Researcher: The target is an ArnR1-like winged helix-turn-helix domain-containing protein from candidate division MSBL1: MARSRCEIVSDILETVKNENDCKKTTIIRLANLDWDMASKYLNDLDKDGFLESFEDESKGNEVFELSKKGKLLLKSLKKIRKICTIL

The starting antibody Fv, numbered sequentially along each chain, is: VH: EVQLVESGAEVKKPGASVKVSCKASGYNITYRKTTWVRQAPGQGLEWMGWIKASLGRTNYAQRLQGRVTMTTDTSTSTAYMELRSLRSDDTAVYYCARLNPDRQHNITPSFDPWGQGTLVTVSS VL: DIQMTQSPSSLSASVGDRVTITCRASQSVYNFYNWYQQKPGKAPKLLISAAIDHLSGVPSRFSGSGSGTDFTLTISSLQPDDFATYYCQQSFNGPFTFGQGTKLEIK

Predicted complex (target, then binder):
Amino acid sequence: MARSRCEIVSDILETVKNENDCKKTTIIRLANLDWDMASKYLNDLDKDGFLESFEDESKGNEVFELSKKGKLLLKSLKKIRKICTIL
Amino acid sequence: EVQLVESGAEVKKPGASVKVSCKASGYNITYRKTTWVRQAPGQGLEWMGWIKASLGRTNYAQRLQGRVTMTTDTSTSTAYMELRSLRSDDTAVYYCARLNPDRQHNITPSFDPWGQGTLVTVSS
Amino acid sequence: DIQMTQSPSSLSASVGDRVTITCRASQSVYNFYNWYQQKPGKAPKLLISAAIDHLSGVPSRFSGSGSGTDFTLTISSLQPDDFATYYCQQSFNGPFTFGQGTKLEIK
Repeated sequence: MARSRCEIVSDILETVKNENDCKKTTIIRLANLDWDMASKYLNDLDKDGFLESFEDESKGNEVFELSKKGKLLLKSLKKIRKICTIL
Repeated sequence: EVQLVESGAEVKKPGASVKVSCKASGYNITYRKTTWVRQAPGQGLEWMGWIKASLGRTNYAQRLQGRVTMTTDTSTSTAYMELRSLRSDDTAVYYCARLNPDRQHNITPSFDPWGQGTLVTVSS
Repeated sequence: DIQMTQSPSSLSASVGDRVTITCRASQSVYNFYNWYQQKPGKAPKLLISAAIDHLSGVPSRFSGSGSGTDFTLTISSLQPDDFATYYCQQSFNGPFTFGQGTKLEIK
């Protein structure tokens, strides 16, 4: 069964939380996305302020971090997932 | 050290367009949202939208959809806001501001610094 | 859109007075709020961000408090330089809306 949108977002946020210097390619690999899906989800999450990005020290690549709002969303999604498992 | 400098005041006729520039120094404009806020004479602050060059994304206030275009020239570190089909109620000072993200410093998103403002007068 | 309602819209006070300006959001914005000071003919200036105890270059007489839907800006001892208009802003969800402003006049 395909992952829901909430499950995909949770996997992305968890990846960004857990990975140092988290790049788009890291998110694609670890959250099991393709390039087009990752682009769409990352744009939406940055638009709403759940992720923040900056240039890494080498000035080569965009790197992602969870915002405070993103941490709140991840916490809520984990609660929802736990409830759905009970049901 | 971080500074935003806007283009000069403009006088326009109804139906025309205006394009305000905002030159950034002291940071990499590519990876920050540049936000536009306007203020009609004697009125409060109205959020217009933002652009982030690194994602190729814009987000416009719904009231302005279809009339506003925000762009960035990263080679000159300059953001632009174009407002089309001007009306007399578009007379305002137009500010650009950097949106500071919520990062590991527990900073909520905030606008700092601001440009000095660009007065656009639309004479009826 | 999240509405931000400021109170009062204007007030007059004397040097040395304690001044409180309030702001209410139409839904919870948690601690995602800011206060800006704007002097006539000038751009707004970030005065208070809820996540920062103290902003560099902001006098200690300015303080912000609150979370959720209700927030206050307090000036503990009003100074002549504090003549300005003050705006609250939520930064939880776009559009990042402002309160309508509070004009503070010094008697």

Modeller: However plausible they seem, all structures and binding effects here are predictions, not measurements.

Researcher: What does heavy R57N with light N93D/G94Y do?

Modeller: Heavy Arg57, in CDR-H2, touches target Asn43 and pairs with Asp44, but lies near positive Lys47. In CDR-L3, light Asn93 hydrogen-bonds to target Lys69, while Gly94 has no steady partner. The design is predicted to be beneficial and is carried forward. Heavy Asn57 hydrogen-bonds to target Asp46 and the Asn43 backbone, light Tyr94 reaches target Lys47 and Asp48, and light Asp93 makes no lasting contact. Less repulsion and new bonds may both help.

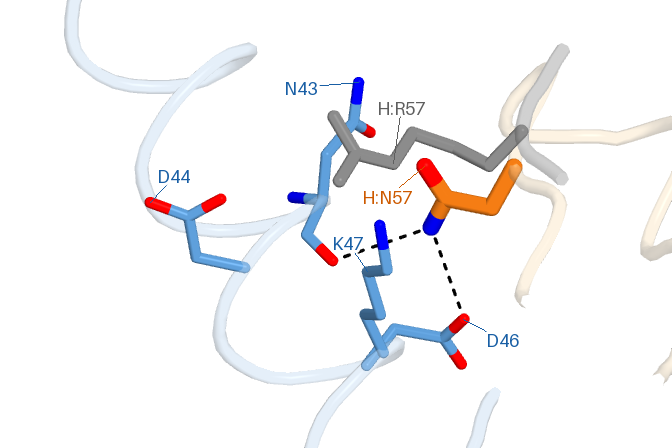
Heavy R57N beside target Asn43, Asp44, Asp46 and Lys47, with the old side chain gray, the new orange and the target blue. Dashes in these pictures mark polar contacts in a single prediction; the text goes by what most predictions agree on, which may be fewer bonds.

Researcher: And heavy W50Y?

Modeller: Heavy Trp50, in CDR-H2, rests against target Lys47. The swap is predicted to be beneficial, so it stays. Tyrosine hydrogen-bonds to that lysine's backbone, replacing light Tyr94 there, and light Asp93 now pairs with target Lys69. A smaller ring with a hydroxyl probably fits this polar spot better.

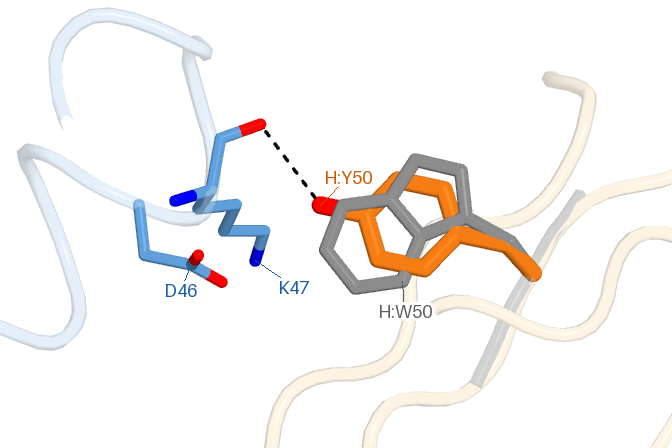
Heavy W50Y near target Asp46 and Lys47.

Researcher: What about heavy Y50D/S54Q/N59Q, all in CDR-H2?

Modeller: Besides Tyr50's bond, heavy Ser54 bonds to target Glu62 and heavy Asn59 touches target Lys47. The prediction is deleterious. Both glutamines make hydrogen bonds, but heavy Asp50 loses contact and heavy Lys33 loses its salt bridge to target Asp46. An added acid may suit this acidic neighborhood poorly.

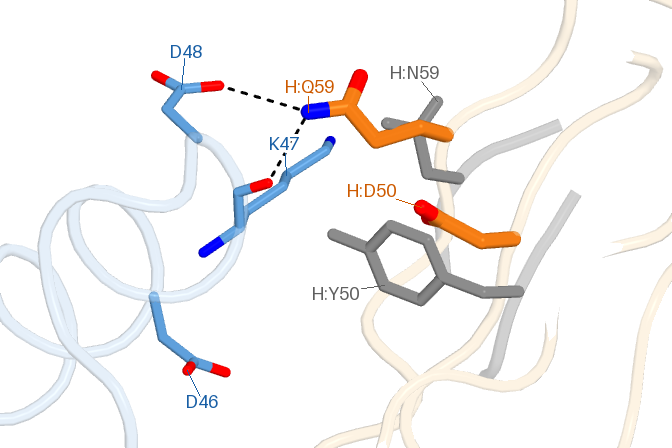
Heavy N59Q/Y50D with target Asp46, Lys47 and Asp48.

Researcher: How does heavy K33H/R103N fare?

Modeller: Heavy Lys33, in CDR-H1, pairs with target Asp46. Heavy Arg103, in CDR-H3, starts out against target Phe54 and paired with Glu65. These swaps are predicted to be deleterious. Histidine keeps a hydrogen bond to target Asp46, while asparagine only grazes target Glu52. Removing two positive charges facing acids is the likely cost.

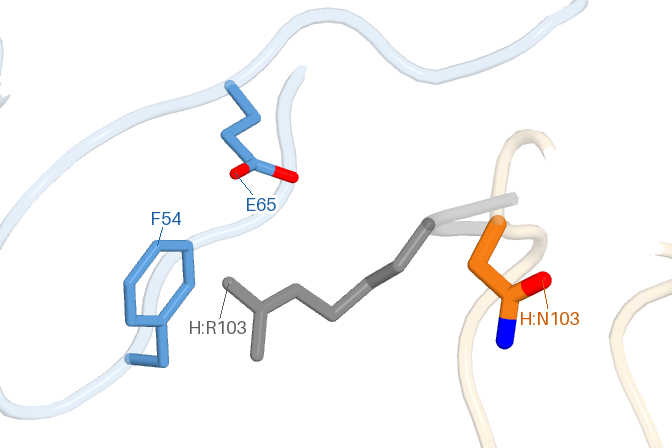
Heavy R103N near target Phe54 and Glu65.

Researcher: And heavy N57A/D102Y?

Modeller: Heavy Asn57 bonds to target Asn43 and Asp46, and heavy Asp102 to the backbone of target Lys68. This pair is predicted to be strongly deleterious. No reliable pose emerges, so contacts cannot explain it or separate the swaps.

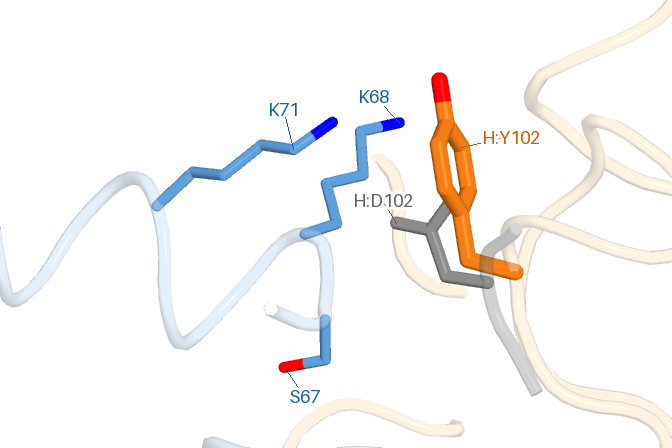
Heavy D102Y by target Ser67, Lys68 and Lys71.

Researcher: What happens with heavy Y31R/L55K?

Modeller: Heavy Tyr31, in CDR-H1, lies against target Phe54, Glu55 and Glu62. Heavy Leu55, in CDR-H2, covers target Asp46 and Phe64. A strongly deleterious effect is predicted, again without a trustworthy pose. Perhaps positive charge cannot replace packing here, despite the nearby acids.

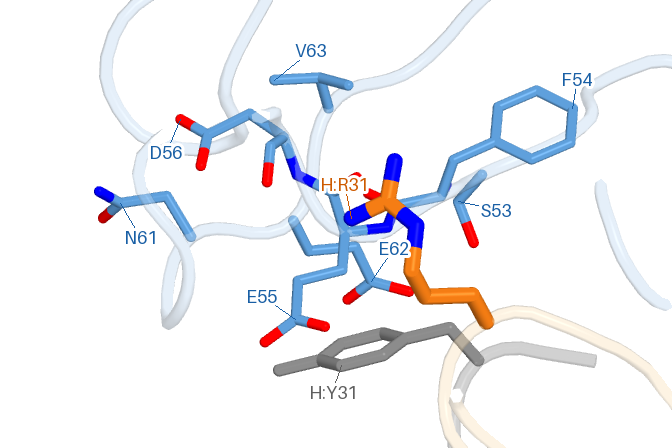
Heavy Y31R, laid onto the earlier design's pose, near target Phe54, Glu55 and Glu62.

Researcher: How about heavy N57W with light F92L?

Modeller: Heavy Asn57 holds target Asn43 and Asp46, while light Phe92, in CDR-L3, meets target Lys69 through packing and a backbone bond. The design is predicted to be strongly deleterious. Leucine keeps both contacts, but tryptophan merely leans on target Asn43, and heavy Leu55 and Thr58 lose their backbone bonds. Bulk at heavy 57 is the likelier culprit.

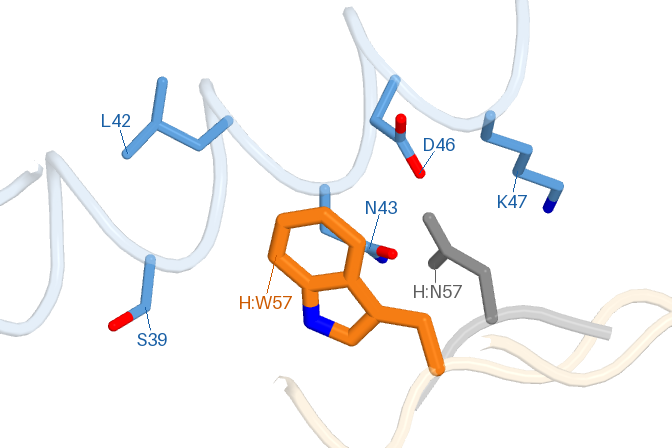
Heavy N57W among target Leu42, Asn43, Asp46 and Lys47.

Researcher: And heavy Y31F alone?

Modeller: The tyrosine packs against target Phe54, Glu55 and Glu62. Removing its hydroxyl is predicted to be neutral, and the swap is not adopted. Phenylalanine touches the same residues, suggesting the ring does the work.

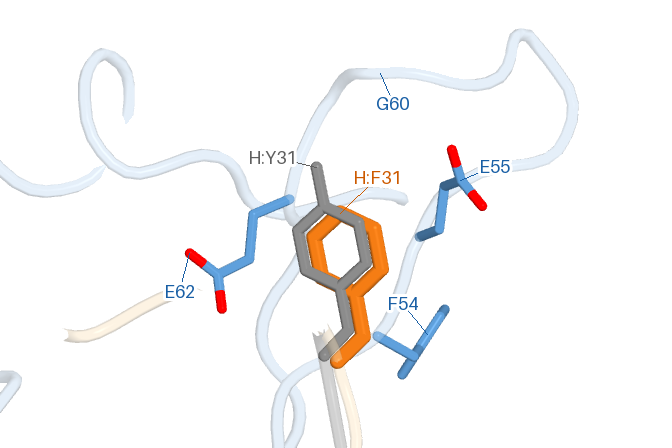
Heavy Y31F against target Phe54, Glu55 and Glu62.

Researcher: What does heavy N28Q do?

Modeller: Heavy Asn28, in CDR-H1, touches and hydrogen-bonds to target Glu55. The prediction is neutral, leaving the best design so far unchanged. Glutamine keeps only the packing, while heavy Lys52 gains a salt bridge to target Glu62, which may compensate.

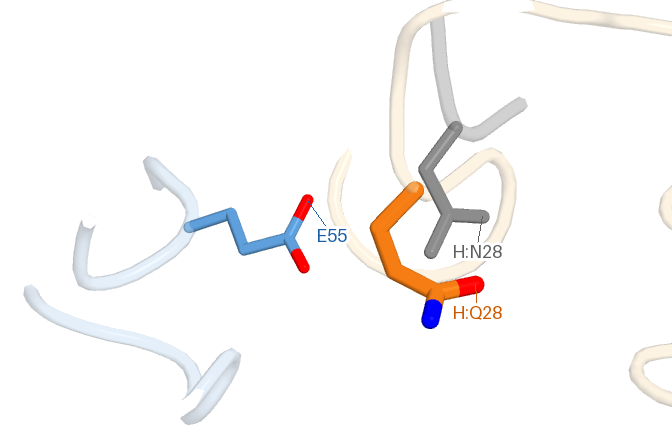
Heavy N28Q beside target Glu55.

Researcher: And light F92Q?

Modeller: Light Phe92 lies along target Lys69. This swap is predicted to be deleterious. Glutamine retains the backbone bond but loses the packing, so nonpolar contact with the lysine's carbon chain probably matters.

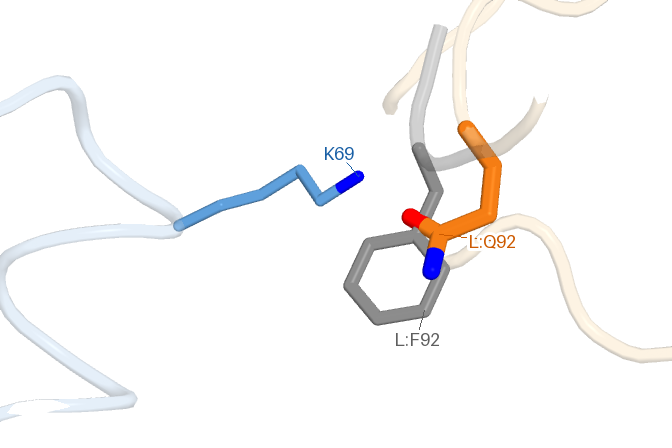
Light F92Q next to target Lys69.

Researcher: What about heavy Y31F with light N31D?

Modeller: Heavy Tyr31 sits on target Phe54, Glu55 and Glu62, and light Asn31, in CDR-L1, just brushes target Lys68. Together the swaps are predicted to be beneficial, and both are kept. Light Asp31 forms a salt bridge with target Lys68, though heavy Lys33 loses its own to target Asp46. Since Y31F alone is neutral, the aspartate probably supplies the gain.

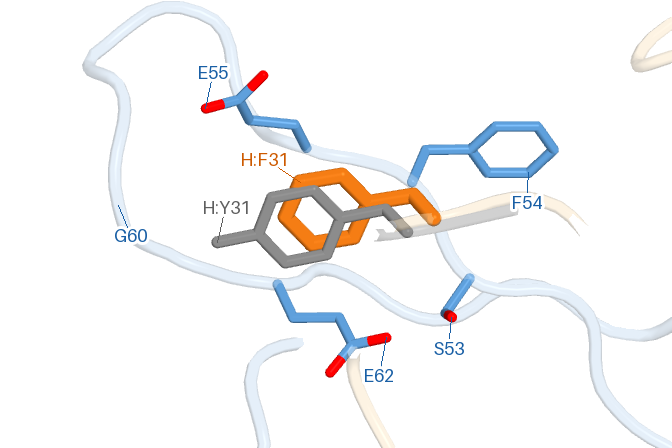
Heavy Y31F with target Ser53, Phe54, Glu55 and Glu62.

Researcher: How does heavy R32Y with light F32V fare?

Modeller: Heavy Arg32 touches target Phe54 and bonds to the Ser53 backbone, while light Phe32 contacts target Lys68 and Lys69. The combination is predicted to be beneficial and becomes the best design so far. Heavy Tyr32 packs against target Phe54 and Glu55, bonding to the latter's backbone, and light Val32 retains only target Lys68. The pose shifts, and heavy Lys33 regains its salt bridge. The ring may suit this strand, but neither swap is isolated.

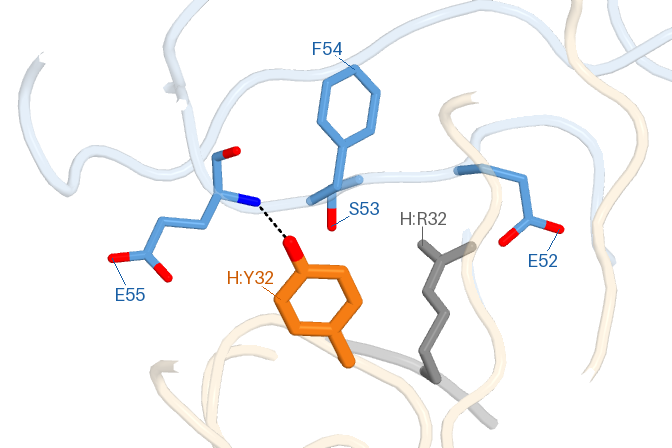
Heavy R32Y along target Ser53, Phe54 and Glu55.

Researcher: And heavy L55D/P101L with light D93E?

Modeller: Heavy Leu55 covers target Asp46 and Phe64, heavy Pro101 touches target Glu52 and Phe54, and light Asp93 pairs with target Lys69. The predicted effect is deleterious. Heavy Leu101 and light Glu93 preserve their partners, but heavy Asp55 trades packing for likely repulsion from target Asp46, which also loses its bond to heavy Asn57.

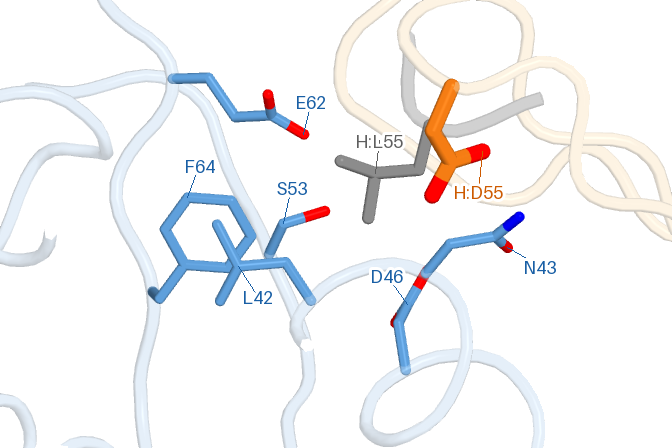
Heavy L55D near target Asn43, Asp46 and Phe64.

Researcher: What about heavy N28Y/D102N?

Modeller: Heavy Asn28 now bonds to target Glu55 through its backbone, and heavy Asp102 touches target Phe54. This design is predicted to be neutral and is set aside. Tyrosine keeps the bond and adds packing, heavy Asn102 loses contact, and heavy Arg103 pairs with target Asp21 and Glu65. Why these gains bring no benefit is unclear.

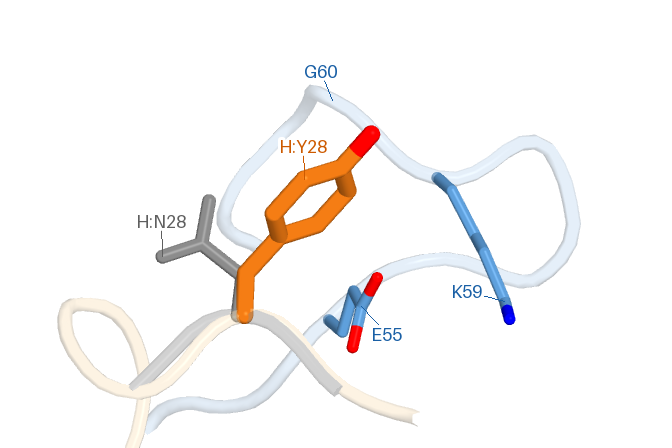
Heavy N28Y by target Glu55, Lys59 and Gly60.

Researcher: And heavy F31W/K52D?

Modeller: Heavy Phe31 packs against target Glu55, Asn61 and Glu62. Heavy Lys52, in CDR-H2, bridges target Asp46 and Glu62 and bonds to Ser53. The swaps are predicted to be strongly deleterious. Tryptophan extends its contacts, but aspartate loses the lysine's bonds and faces target Asp46, making charge reversal the probable cause.

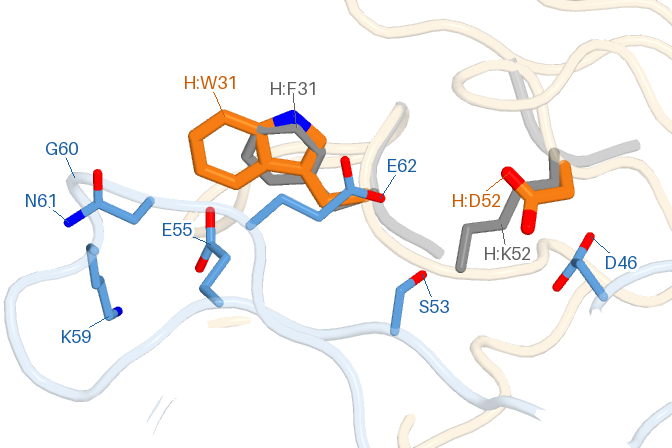
Heavy F31W/K52D with target Asp46, Ser53, Glu55 and Glu62.

Researcher: Which design is best overall?

Modeller: The one carrying heavy Y31F/R32Y/W50Y/R57N and light N31D/F32V/N93D/G94Y. It is predicted to bind far better than the start, with a confidently modelled interface: VH: EVQLVESGAEVKKPGASVKVSCKASGYNITFYKTTWVRQAPGQGLEWMGYIKASLGNTNYAQRLQGRVTMTTDTSTSTAYMELRSLRSDDTAVYYCARLNPDRQHNITPSFDPWGQGTLVTVSS VL: DIQMTQSPSSLSASVGDRVTITCRASQSVYDVYNWYQQKPGKAPKLLISAAIDHLSGVPSRFSGSGSGTDFTLTISSLQPDDFATYYCQQSFDYPFTFGQGTKLEIK

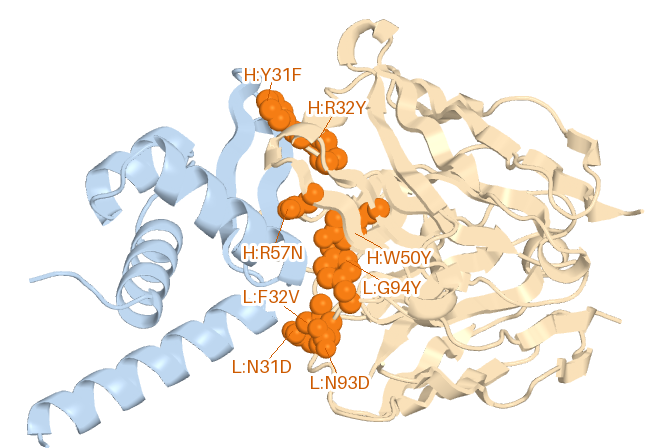
The final complex, target pale blue and binder pale orange, with side chains that differ from the start as orange spheres.

Researcher: What does this target want from a binder?

Modeller: The predictions favor lysines at heavy 33 and 52, facing target Asp46, Glu52 and Glu62, and aromatic rings at heavy 31 and 32 along the strand around target Phe54 and Glu55. Around target Asn43 to Lys47, they favor tyrosine at heavy 50, leucine at 55 and a compact hydrogen-bonding asparagine at 57. Target Lys68 and Lys69 suit phenylalanine at light 92 and acids at light 31 and 93, although light Asp31's salt bridge is absent from the final pose.

They disfavor acids near target Asp46, alanine or tryptophan at heavy 57, and giving up packing at heavy 31, heavy 55 or light 92. Most of these warnings rest on combined swaps, so individual blame remains an inference.